# Reading an antibody interface on CsrA

A tyrosine stands out from an acid-flanked helix of CsrA, a translational regulator from Legionella, and three side chains of the starting antibody Fv gather against it. All structures and effects described here come from computer prediction, so real binding may differ.

Target sequence: MLILSRRVGEQVLINNGTIQVKLLEVKGNCARIGFCAPPETDIDREEIYYQKLANLDLSQKAANDEEE

Starting Fv: VH: QVQLVQSGGEVKKPGASVKVSCKASGYTFRASYLSWVRQAPGQGLEWMGWILPYVGYTNYEQKFQGRVTMTTDTSTGTAYMELRSLTSDDTAVYYCARDFLETGKKAYLVSMDVWGQGTTVTVSS VL: DIQLTQSPDSLAVSLGERATINCKSSQSLYDDQSGKNELAWYQQKPGQPPKLLIYWASTRFSGVPDRFSGSGSGTDFTLTISSLQAEDVAVYYCQQSDLTPYTFGGGTKVDIK

Computed backbone of the complex, before any changes:
């Protein structure tokens, strides 16, 4: 795991700068993090990612049933 | 019709555990988050955590971390919440609630649209 | 954690009059990805579970009467009951879903004057 220290307002540049991650604010144990990336790059909160996986599985099952 | 039906009320002594069940019907159980929320007598609502049955992903509010376990049985469409090391402060009505907005191929975590009837847990010496 | 402060704690309104309930968040509830404010309103009557009224700050849930409306953005939100009915006597809660743990306001009890 790569660990980098940033002050508020500083960023990390990824994949030749095509993805940018910026620390916007720190309040208690909560950080606001900004993301800039190409449209095809998915950026999800963990709970939304798991929801997307569940939905994809349901859609794949429905599509397979129709082909049969 | 979407329904969440909970197990009956329980009386417990301090130090015991309680396991509340929540039977879901009328929707795709494994693809929706289920939250547990409690309400002490005469007080407001307190979110305890959630589970997504699809992968067993849980998120617990910190004050319950280490004392709570949320599980599901997808074959019966039933969720469980176990709270251990009970004290009188745990006397409350415990609700399960579906935390979900269903849309075609996508879903968003929006709000708790369907609630169980509640399970009263009383902790007294 | 995100703190929600409701005001007033209780409210007495004559039948057919307007009831206004405020909810203030300790930080913005606007989510850039959804383009929505992650704030919901619930109604709870004695001995019953809460019922969803409004989500995304202003979207009325299915089957909720038109007299219920939500407004606001960022940190300041309002639930309005445009013409109070007898069946609207309840406690109303705001709730945020922007950041876990989900948190609720302290509730506002609405009674008939």
């Amino acid at each position: 795991m790569l660990i980098l220290s940033r002050r508020v307002g500083e960023q990390v540049l990824i994949n030749n700068g095509t993805i940018q991650v910026k620390l916007l604010e720190v309040k208690g144990n909560c950080a606001r993090i900004g993301f800039c990336a190409p449209p095809e790059t998915d950026i999800d909160r963990e709970e939304i990612y798991y929801q997307k996986l569940a939905n994809l599985d349901l859609s794949q099952k429905a599509a397979n049933d129709e082909e049969e | 019709q979407v329904q969440l039906v909970q197990s009956g009320g329980e009386v417990k002594k301090p130090g015991a555990s309680v396991k509340v069940s929540c039977k879901a019907s009328g929707y795709t159980f494994r693809a929706s988050y289920l939250s547990w929320v409690r309400q002490a007598p005469g007080q407001g609502l307190e979110w305890m955590g959630w589970i997504l049955p699809y992968v067993g992903y849980t998120n617990y509010e910190q004050k319950f971390q280490g004392r709570v376990t949320m599980t599901t049985d997808t074959s019966t469409g039933t969720a469980y919440m176990e709270l251990r090391s009970l004290t009188s402060d745990d006397t409350a009505v415990y609700y399960c609630a579906r935390d979900f907005l269903e849309t075609g191929k996508k879903a968003y975590l929006v709000s708790m649209d369907v609630w169980g009837q509640g399970t009263t847990v009383t902790v007294s010496s | 954690d995100i703190q929600l402060t409701q005001s007033p704690d209780s409210l007495a309104v004559s039948l057919g009059e307007r009831a206004t309930i405020n909810c203030k968040s300790s930080q913005s509830l606007y989510d850039d990805q959804s383009g929505k404010n992650e704030l919901a309103w619930y109604q709870q009557k004695p001995g019953q579970p809460p019922k969803l009224l409004i989500y995304w700050a202003s979207t009325r849930f299915s089957g909720v009467p038109d007299r219920f409306s939500g407004s606001g953005s960022g940190t300041d939100f309002t639930l309005t009951i445009s013409s109070l009915q007898a069946e609207d006597v309840a406690v109303y809660y705001c709730q945020q879903s922007d950041l876990t743990p989900y948190t609720f306001g302290g509730g506002t009890k609405v009674d008939i004057k």

Numbering runs sequentially along each chain, not by an antibody scheme. That tyrosine is the target's Tyr50. The heavy chain covers its helix, while the light chain reaches target Cys30, Ile43 and Arg45. Each variant is built on and compared with the baseline, the best design so far.

## Variant 1

Heavy-chain Tyr33 packs on target Glu47 and Gln51 and hydrogen-bonds to the Glu47 backbone; heavy-chain Lys105 has no steady contact. Does serine in place of each affect binding?

Prediction: It seems to; binding weakens. No reliable pose emerges. Serine is probably too short to do the tyrosine's work.

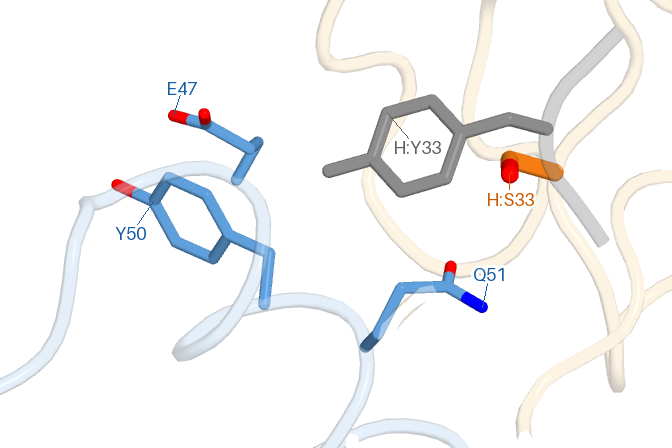
Serine in place of heavy-chain Tyr33 near Glu47, Tyr50 and Gln51, with the old side chain gray, the new orange and target residues blue. Dashes in these pictures mark polar contacts in a single prediction; the discussion ignores those that don't recur across predictions.

## Variant 2

Heavy-chain Thr28 rests on target Leu58, and heavy-chain Tyr57 on Glu46, Glu47 and Tyr50. Is the binder improved by aspartate in place of Thr28 and serine in place of Tyr57?

Prediction: It appears not; binding worsens. Placement becomes uncertain, perhaps because both mutations remove packing surface.

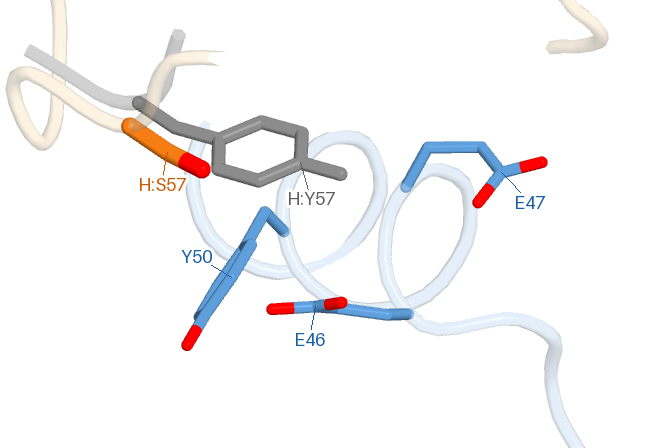
Serine in place of heavy-chain Tyr57, by target Glu46, Glu47 and Tyr50.

## Variant 3

Heavy-chain Leu52 and Tyr57 both lie against target Tyr50. Could you say whether proline in place of Leu52 and phenylalanine in place of Tyr57 improve predicted affinity?

Prediction: No, affinity drops sharply. The complex cannot be modelled with confidence. Proline may distort CDR-H2, though the missing hydroxyl could also matter.

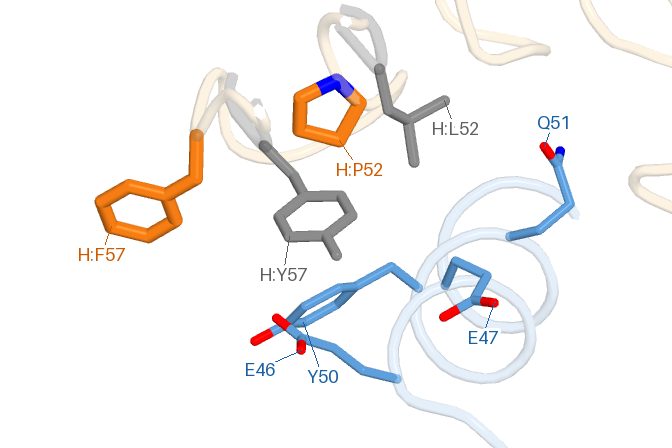
Proline and phenylalanine in place of heavy-chain Leu52 and Tyr57, near target Glu47 and Tyr50.

## Variant 4

Heavy-chain Leu52 touches target Tyr50, and light-chain Asp98 forms a salt bridge with target Arg45. Do isoleucine in place of Leu52 and asparagine in place of Asp98 affect binding?

Prediction: They seem to; binding weakens. The pose is unclear. Both keep their size, but isoleucine branches differently and neutral asparagine cannot form a salt bridge.

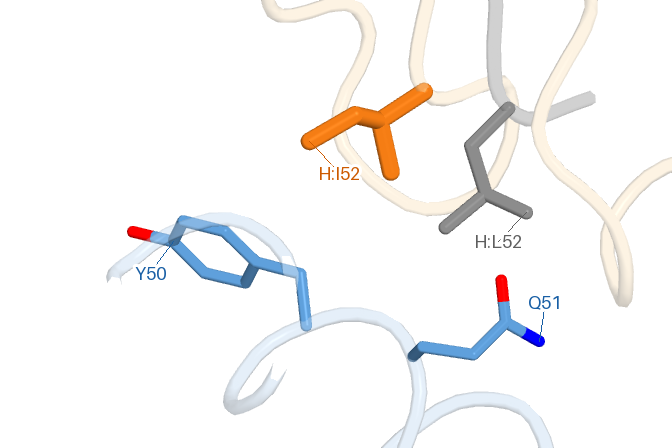
Isoleucine in place of heavy-chain Leu52, by target Tyr50 and Gln51.

## Variant 5

Next to Leu52 and its contact with target Tyr50, heavy-chain Tyr54 covers target Leu53, Ala54 and Asp57. Is the binder improved by arginine in place of Leu52 and isoleucine in place of Tyr54?

Prediction: It appears not; binding worsens greatly. No dependable arrangement is found. Adding charge and removing a flat ring may spoil a largely nonpolar fit.

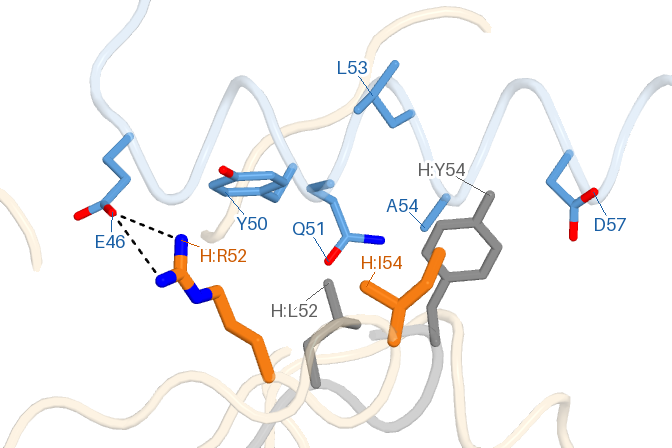
Arginine and isoleucine in place of heavy-chain Leu52 and Tyr54, near target Tyr50, Leu53 and Ala54.

## Variant 6

Heavy-chain Tyr33 and light-chain Gln33 hydrogen-bond to the target backbone at Glu47 and Ile43, respectively; light-chain Asp98 pairs with Arg45. Does predicted affinity rise with lysine in place of Tyr33, glutamate in place of Gln33 and leucine in place of Asp98?

Prediction: No, affinity drops. The docking is doubtful, and with three polar contacts disturbed together, no single cause stands out.

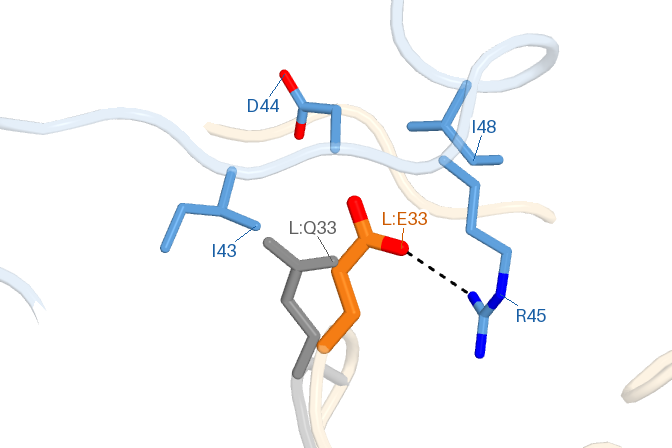
Glutamate in place of light-chain Gln33, by target Ile43, Asp44 and Arg45.

## Variant 7

Heavy-chain Arg30 forms a salt bridge with target Asp57, while heavy-chain Lys105 has no regular partner. Do lysine in place of Arg30 and glutamine in place of Lys105 affect binding?

Prediction: They don't appear to. The lysine gives up the bridge and sits near the like-charged target Lys61; the glutamine stays unengaged. That bridge therefore looks dispensable.

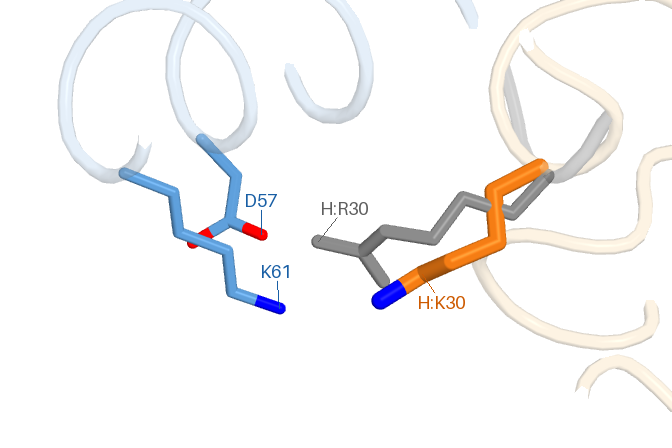
Lysine in place of heavy-chain Arg30, near target Asp57 and Lys61.

## Variant 8

Heavy-chain Arg30 pairs with target Asp57, while heavy-chain Tyr54 and Tyr57 lie along the helix. Is the binder improved by isoleucine in place of Arg30, asparagine in place of Tyr54 and arginine in place of Tyr57?

Prediction: It appears not; binding worsens. The Fv finds no convincing position, plausibly because two packing rings are gone.

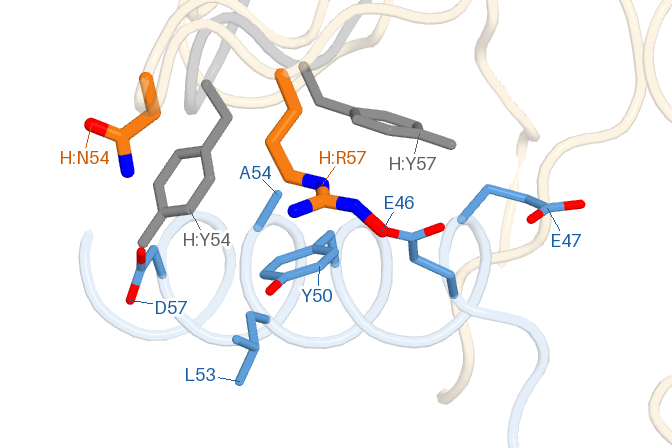
Asparagine and arginine in place of heavy-chain Tyr54 and Tyr57, near target Glu46, Tyr50 and Leu53.

## Variant 9

Heavy-chain Arg30 and light-chain Asp98 form salt bridges with target Asp57 and Arg45, respectively. Could you say whether tyrosine in place of Arg30 and glutamate in place of Asp98 improve predicted affinity?

Prediction: Yes, affinity improves, and this becomes the baseline. The tyrosine hydrogen-bonds to target Asp57 and the Leu58 backbone and packs on Leu58, while glutamate keeps the Arg45 bridge. Light-chain Gln33 gains a hydrogen bond to target Asp44, and heavy-chain Leu109 leaves Ile48. Combining packing with hydrogen bonding may explain the gain, though glutamate could contribute.

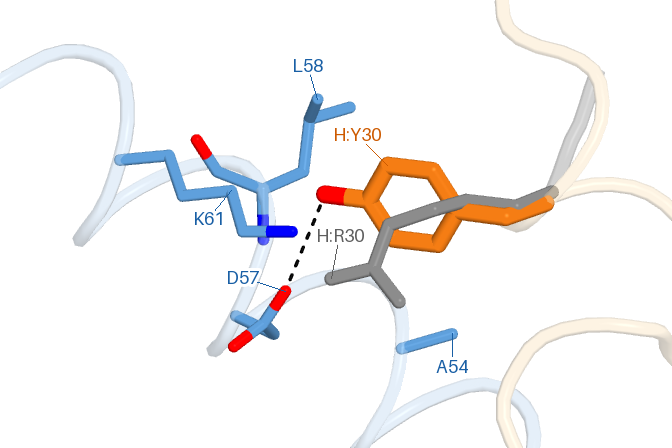
Tyrosine in place of heavy-chain Arg30, by target Asp57, Leu58 and Lys61.

## Variant 10

Heavy-chain Tyr30 now holds target Asp57 and Leu58, and heavy-chain Tyr54 covers Leu53, Ala54 and Asp57. Do methionine in place of Tyr30 and tryptophan in place of Tyr54 affect binding?

Prediction: They seem to; binding weakens markedly. No trustworthy pose results. Methionine lacks the hydroxyl, and tryptophan may be too bulky.

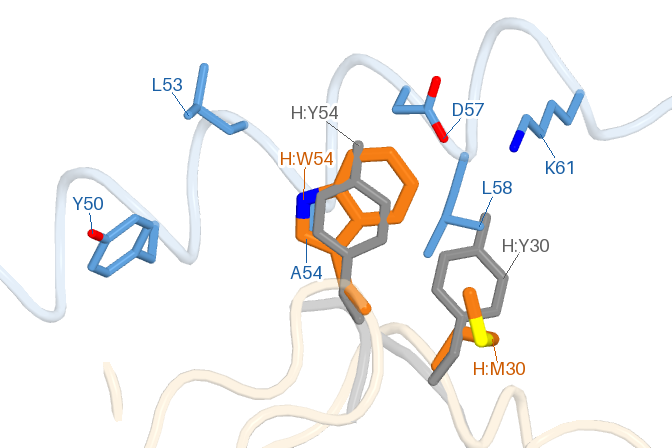
Methionine and tryptophan in place of heavy-chain Tyr30 and Tyr54, near target Leu53, Asp57 and Leu58.

## Variant 11

Heavy-chain Ser32 has no steady contact, Tyr54 covers target Leu53, Ala54 and Asp57, and heavy-chain Ala107 only grazes the helix. Is the binder improved by arginine in place of Ser32, phenylalanine in place of Tyr54 and tyrosine in place of Ala107?

Prediction: It appears so, and all three carry forward. Arginine finds no steady partner, and phenylalanine keeps the old packing. The new tyrosine packs on target Gln51, Lys52 and Asn55 and hydrogen-bonds to Asn55, making it the likeliest contributor. Heavy-chain Leu109 regains target Ile48, while light-chain Gln33 loses Asp44.

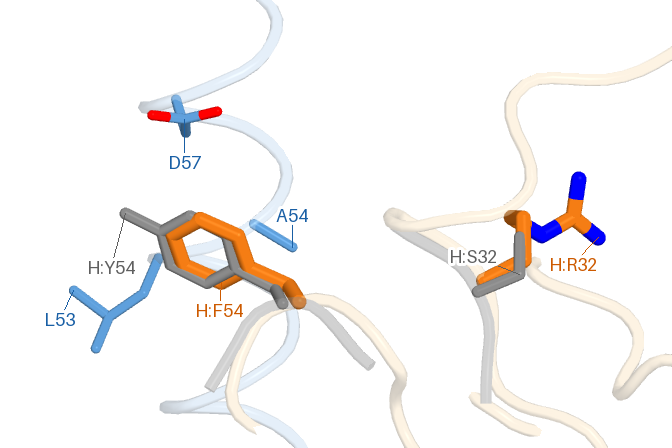
Arginine and phenylalanine in place of heavy-chain Ser32 and Tyr54, with target Leu53, Ala54 and Asp57.

## Variant 12

Heavy-chain Leu52 and Leu101 pack on target Tyr50 and Gln51, respectively. Does predicted affinity rise with tyrosine in place of Leu52 and glutamine in place of Leu101?

Prediction: No, affinity drops. Tyrosine reaches target Tyr50, Gln51 and Ala54, but glutamine only brushes the helix. Heavy-chain Ala31 loses its hydrogen bond to target Gln51, and heavy-chain Tyr30 trades its bond to the Leu58 backbone for one to Lys61. The larger ring may displace its neighbours.

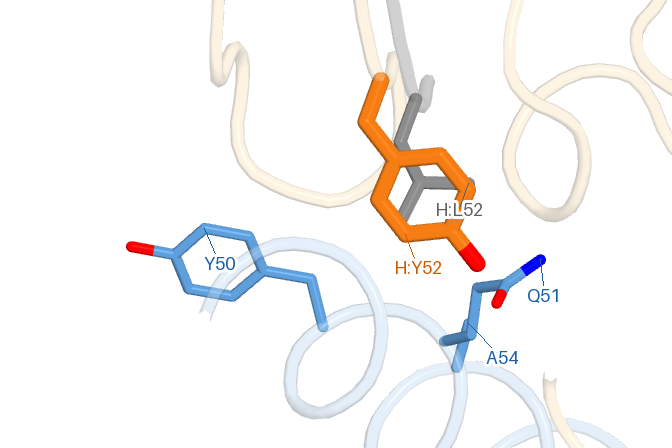
Tyrosine in place of heavy-chain Leu52, by target Tyr50, Gln51 and Ala54.

## Variant 13

Heavy-chain Phe54 covers target Leu53, Ala54 and Asp57; heavy-chain Tyr107 covers Gln51, Lys52 and Asn55. Do glutamine in place of Phe54 and serine in place of Tyr107 affect binding?

Prediction: They seem to; binding weakens greatly. Glutamine packs only on target Ala54, and heavy-chain Tyr30 loses its bond to the Leu58 backbone. Serine still hydrogen-bonds to Asn55, suggesting that this bond cannot make up for the lost rings.

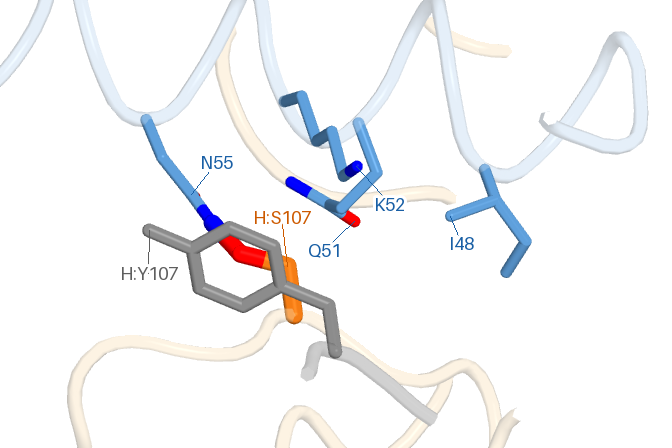
Serine in place of heavy-chain Tyr107, near target Gln51, Lys52 and Asn55.

## Variant 14

Light-chain Gln27 skims target Cys30, and light-chain Leu99 packs on it. Is the binder improved by tyrosine in place of Gln27 and asparagine in place of Leu99?

Prediction: It appears not; little changes. Tyrosine packs on target Lys27 and Arg32 and hydrogen-bonds to Arg32, while asparagine hardly reaches Cys30. Gain and loss may cancel.

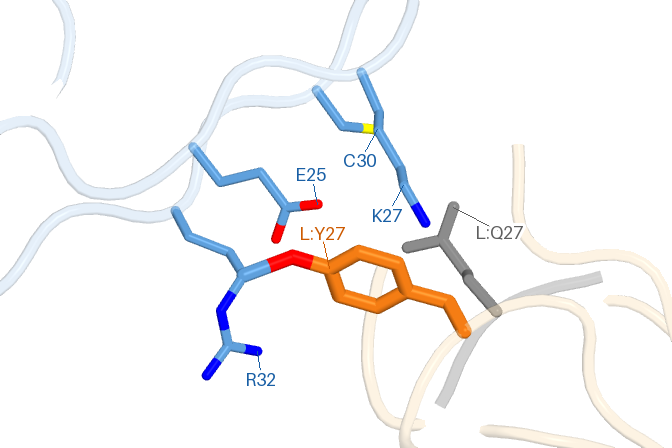
Tyrosine in place of light-chain Gln27, by target Lys27, Cys30 and Arg32.

## Variant 15

Heavy-chain Tyr57 and Tyr107 pack on the target helix, and light-chain Asp31 pairs with target Arg45. Could you say whether leucine in place of Tyr57, methionine in place of Tyr107 and alanine in place of Asp31 improve predicted affinity?

Prediction: No, affinity drops. Leucine keeps only target Tyr50, methionine loses Gln51 and the Asn55 hydrogen bond, and alanine loses the bridge. A new backbone hydrogen bond between light-chain Glu98 and target Arg45 apparently cannot compensate.

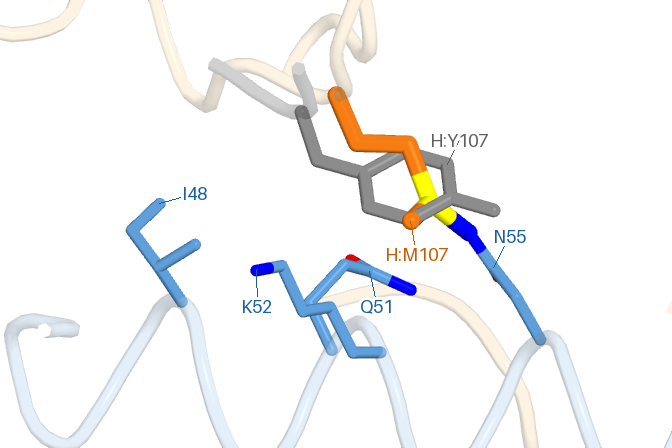
Methionine in place of heavy-chain Tyr107, near target Gln51, Lys52 and Asn55.

## Variant 16

Heavy-chain Asp99 has no steady contact, and light-chain Gln27 skims target Cys30. Do isoleucine in place of Asp99 and leucine in place of Gln27 affect binding?

Prediction: They seem to; binding improves, giving a new baseline. Leucine packs on target Lys27 and Cys30. Heavy-chain Lys106 gains a salt bridge with target Asp44, and light-chain Asp1 a hydrogen bond to Asn29. Isoleucine has no steady contact but might reshape CDR-H3, so either mutation could be responsible.

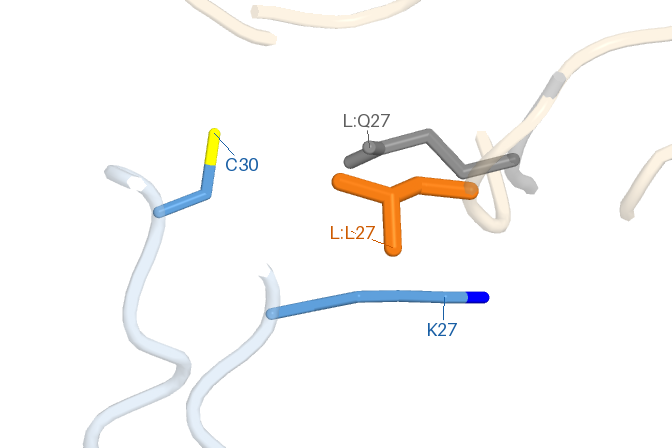
Leucine in place of light-chain Gln27, by target Lys27 and Cys30.

## Variant 17

Heavy-chain Tyr30 holds target Asp57 and Leu58, the heavy-chain Ala31 backbone hydrogen-bonds to Gln51, and light-chain Leu99 packs on Cys30. Is the binder improved by tryptophan in place of Tyr30, serine in place of Ala31 and alanine in place of Leu99?

Prediction: It appears not; binding worsens. Tryptophan packs on target Ala54, Asp57 and Leu58 without tyrosine's hydrogen bonds, serine keeps the Gln51 bond, and alanine loses Cys30. These losses probably outweigh new light-chain backbone bonds with target Arg32 and Arg45.

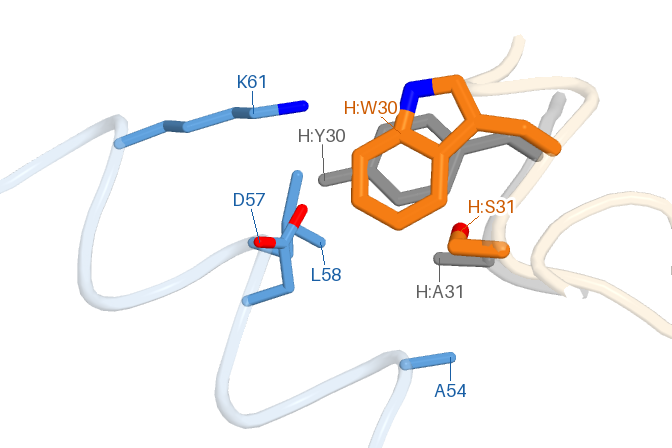
Tryptophan and serine in place of heavy-chain Tyr30 and Ala31, near target Ala54, Asp57 and Leu58.

## Variant 18

Heavy-chain Ala31 hydrogen-bonds through its backbone to target Gln51, and light-chain Leu27 packs on target Lys27 and Cys30. Does predicted affinity rise with threonine in place of Ala31 and tyrosine in place of Leu27?

Prediction: No, affinity holds about steady. Threonine adds packing on target Ala54 and Leu58, and tyrosine on Arg32, but light-chain Asp1 loses its hydrogen bond to Asn29. More contact need not mean a better design.

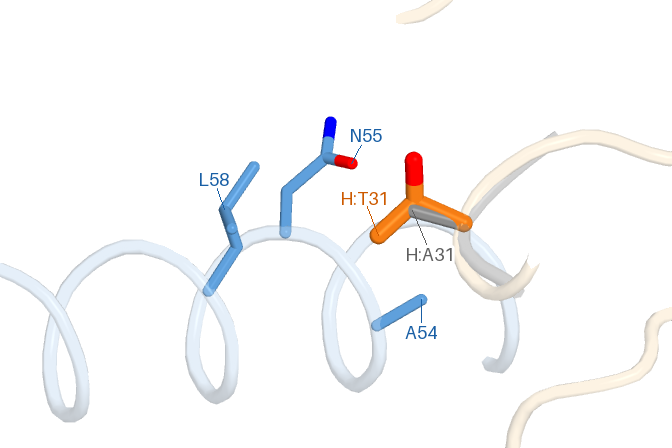
Threonine in place of heavy-chain Ala31, by target Ala54, Asn55 and Leu58.

## What this target wants

The best design is variant 16, predicted to bind far better than the start, with moderate confidence in its interface. It carries heavy-chain Tyr30, Arg32, Phe54, Ile99 and Tyr107, and light-chain Leu27 and Glu98.

Final Fv: VH: QVQLVQSGGEVKKPGASVKVSCKASGYTFYARYLSWVRQAPGQGLEWMGWILPFVGYTNYEQKFQGRVTMTTDTSTGTAYMELRSLTSDDTAVYYCARIFLETGKKYYLVSMDVWGQGTTVTVSS VL: DIQLTQSPDSLAVSLGERATINCKSSLSLYDDQSGKNELAWYQQKPGQPPKLLIYWASTRFSGVPDRFSGSGSGTDFTLTISSLQAEDVAVYYCQQSELTPYTFGGGTKVDIK

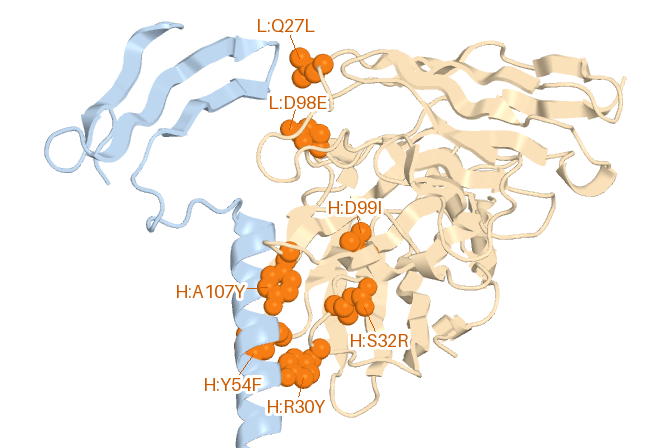
The final complex, with the target pale blue, the binder pale orange and side chains that differ from the start as orange spheres.

No mutation is tested alone, so these lessons are inferences. Along the target helix, the predictions favor heavy-chain rings: tyrosines at 30, 33 and 107 that both pack and hydrogen-bond, tyrosine at 57, and phenylalanine or tyrosine at 54. They also favor keeping heavy-chain Leu52 against target Tyr50.

On the light chain, they favor acids at 31 and 98 for target Arg45, leucine at 99 for Cys30, and leucine or tyrosine at 27 for target Lys27 and Cys30. They disfavor trading the helix-facing rings for small or flexible side chains, putting tryptophan at heavy-chain 30 or 54, and removing the charges that meet target Arg45.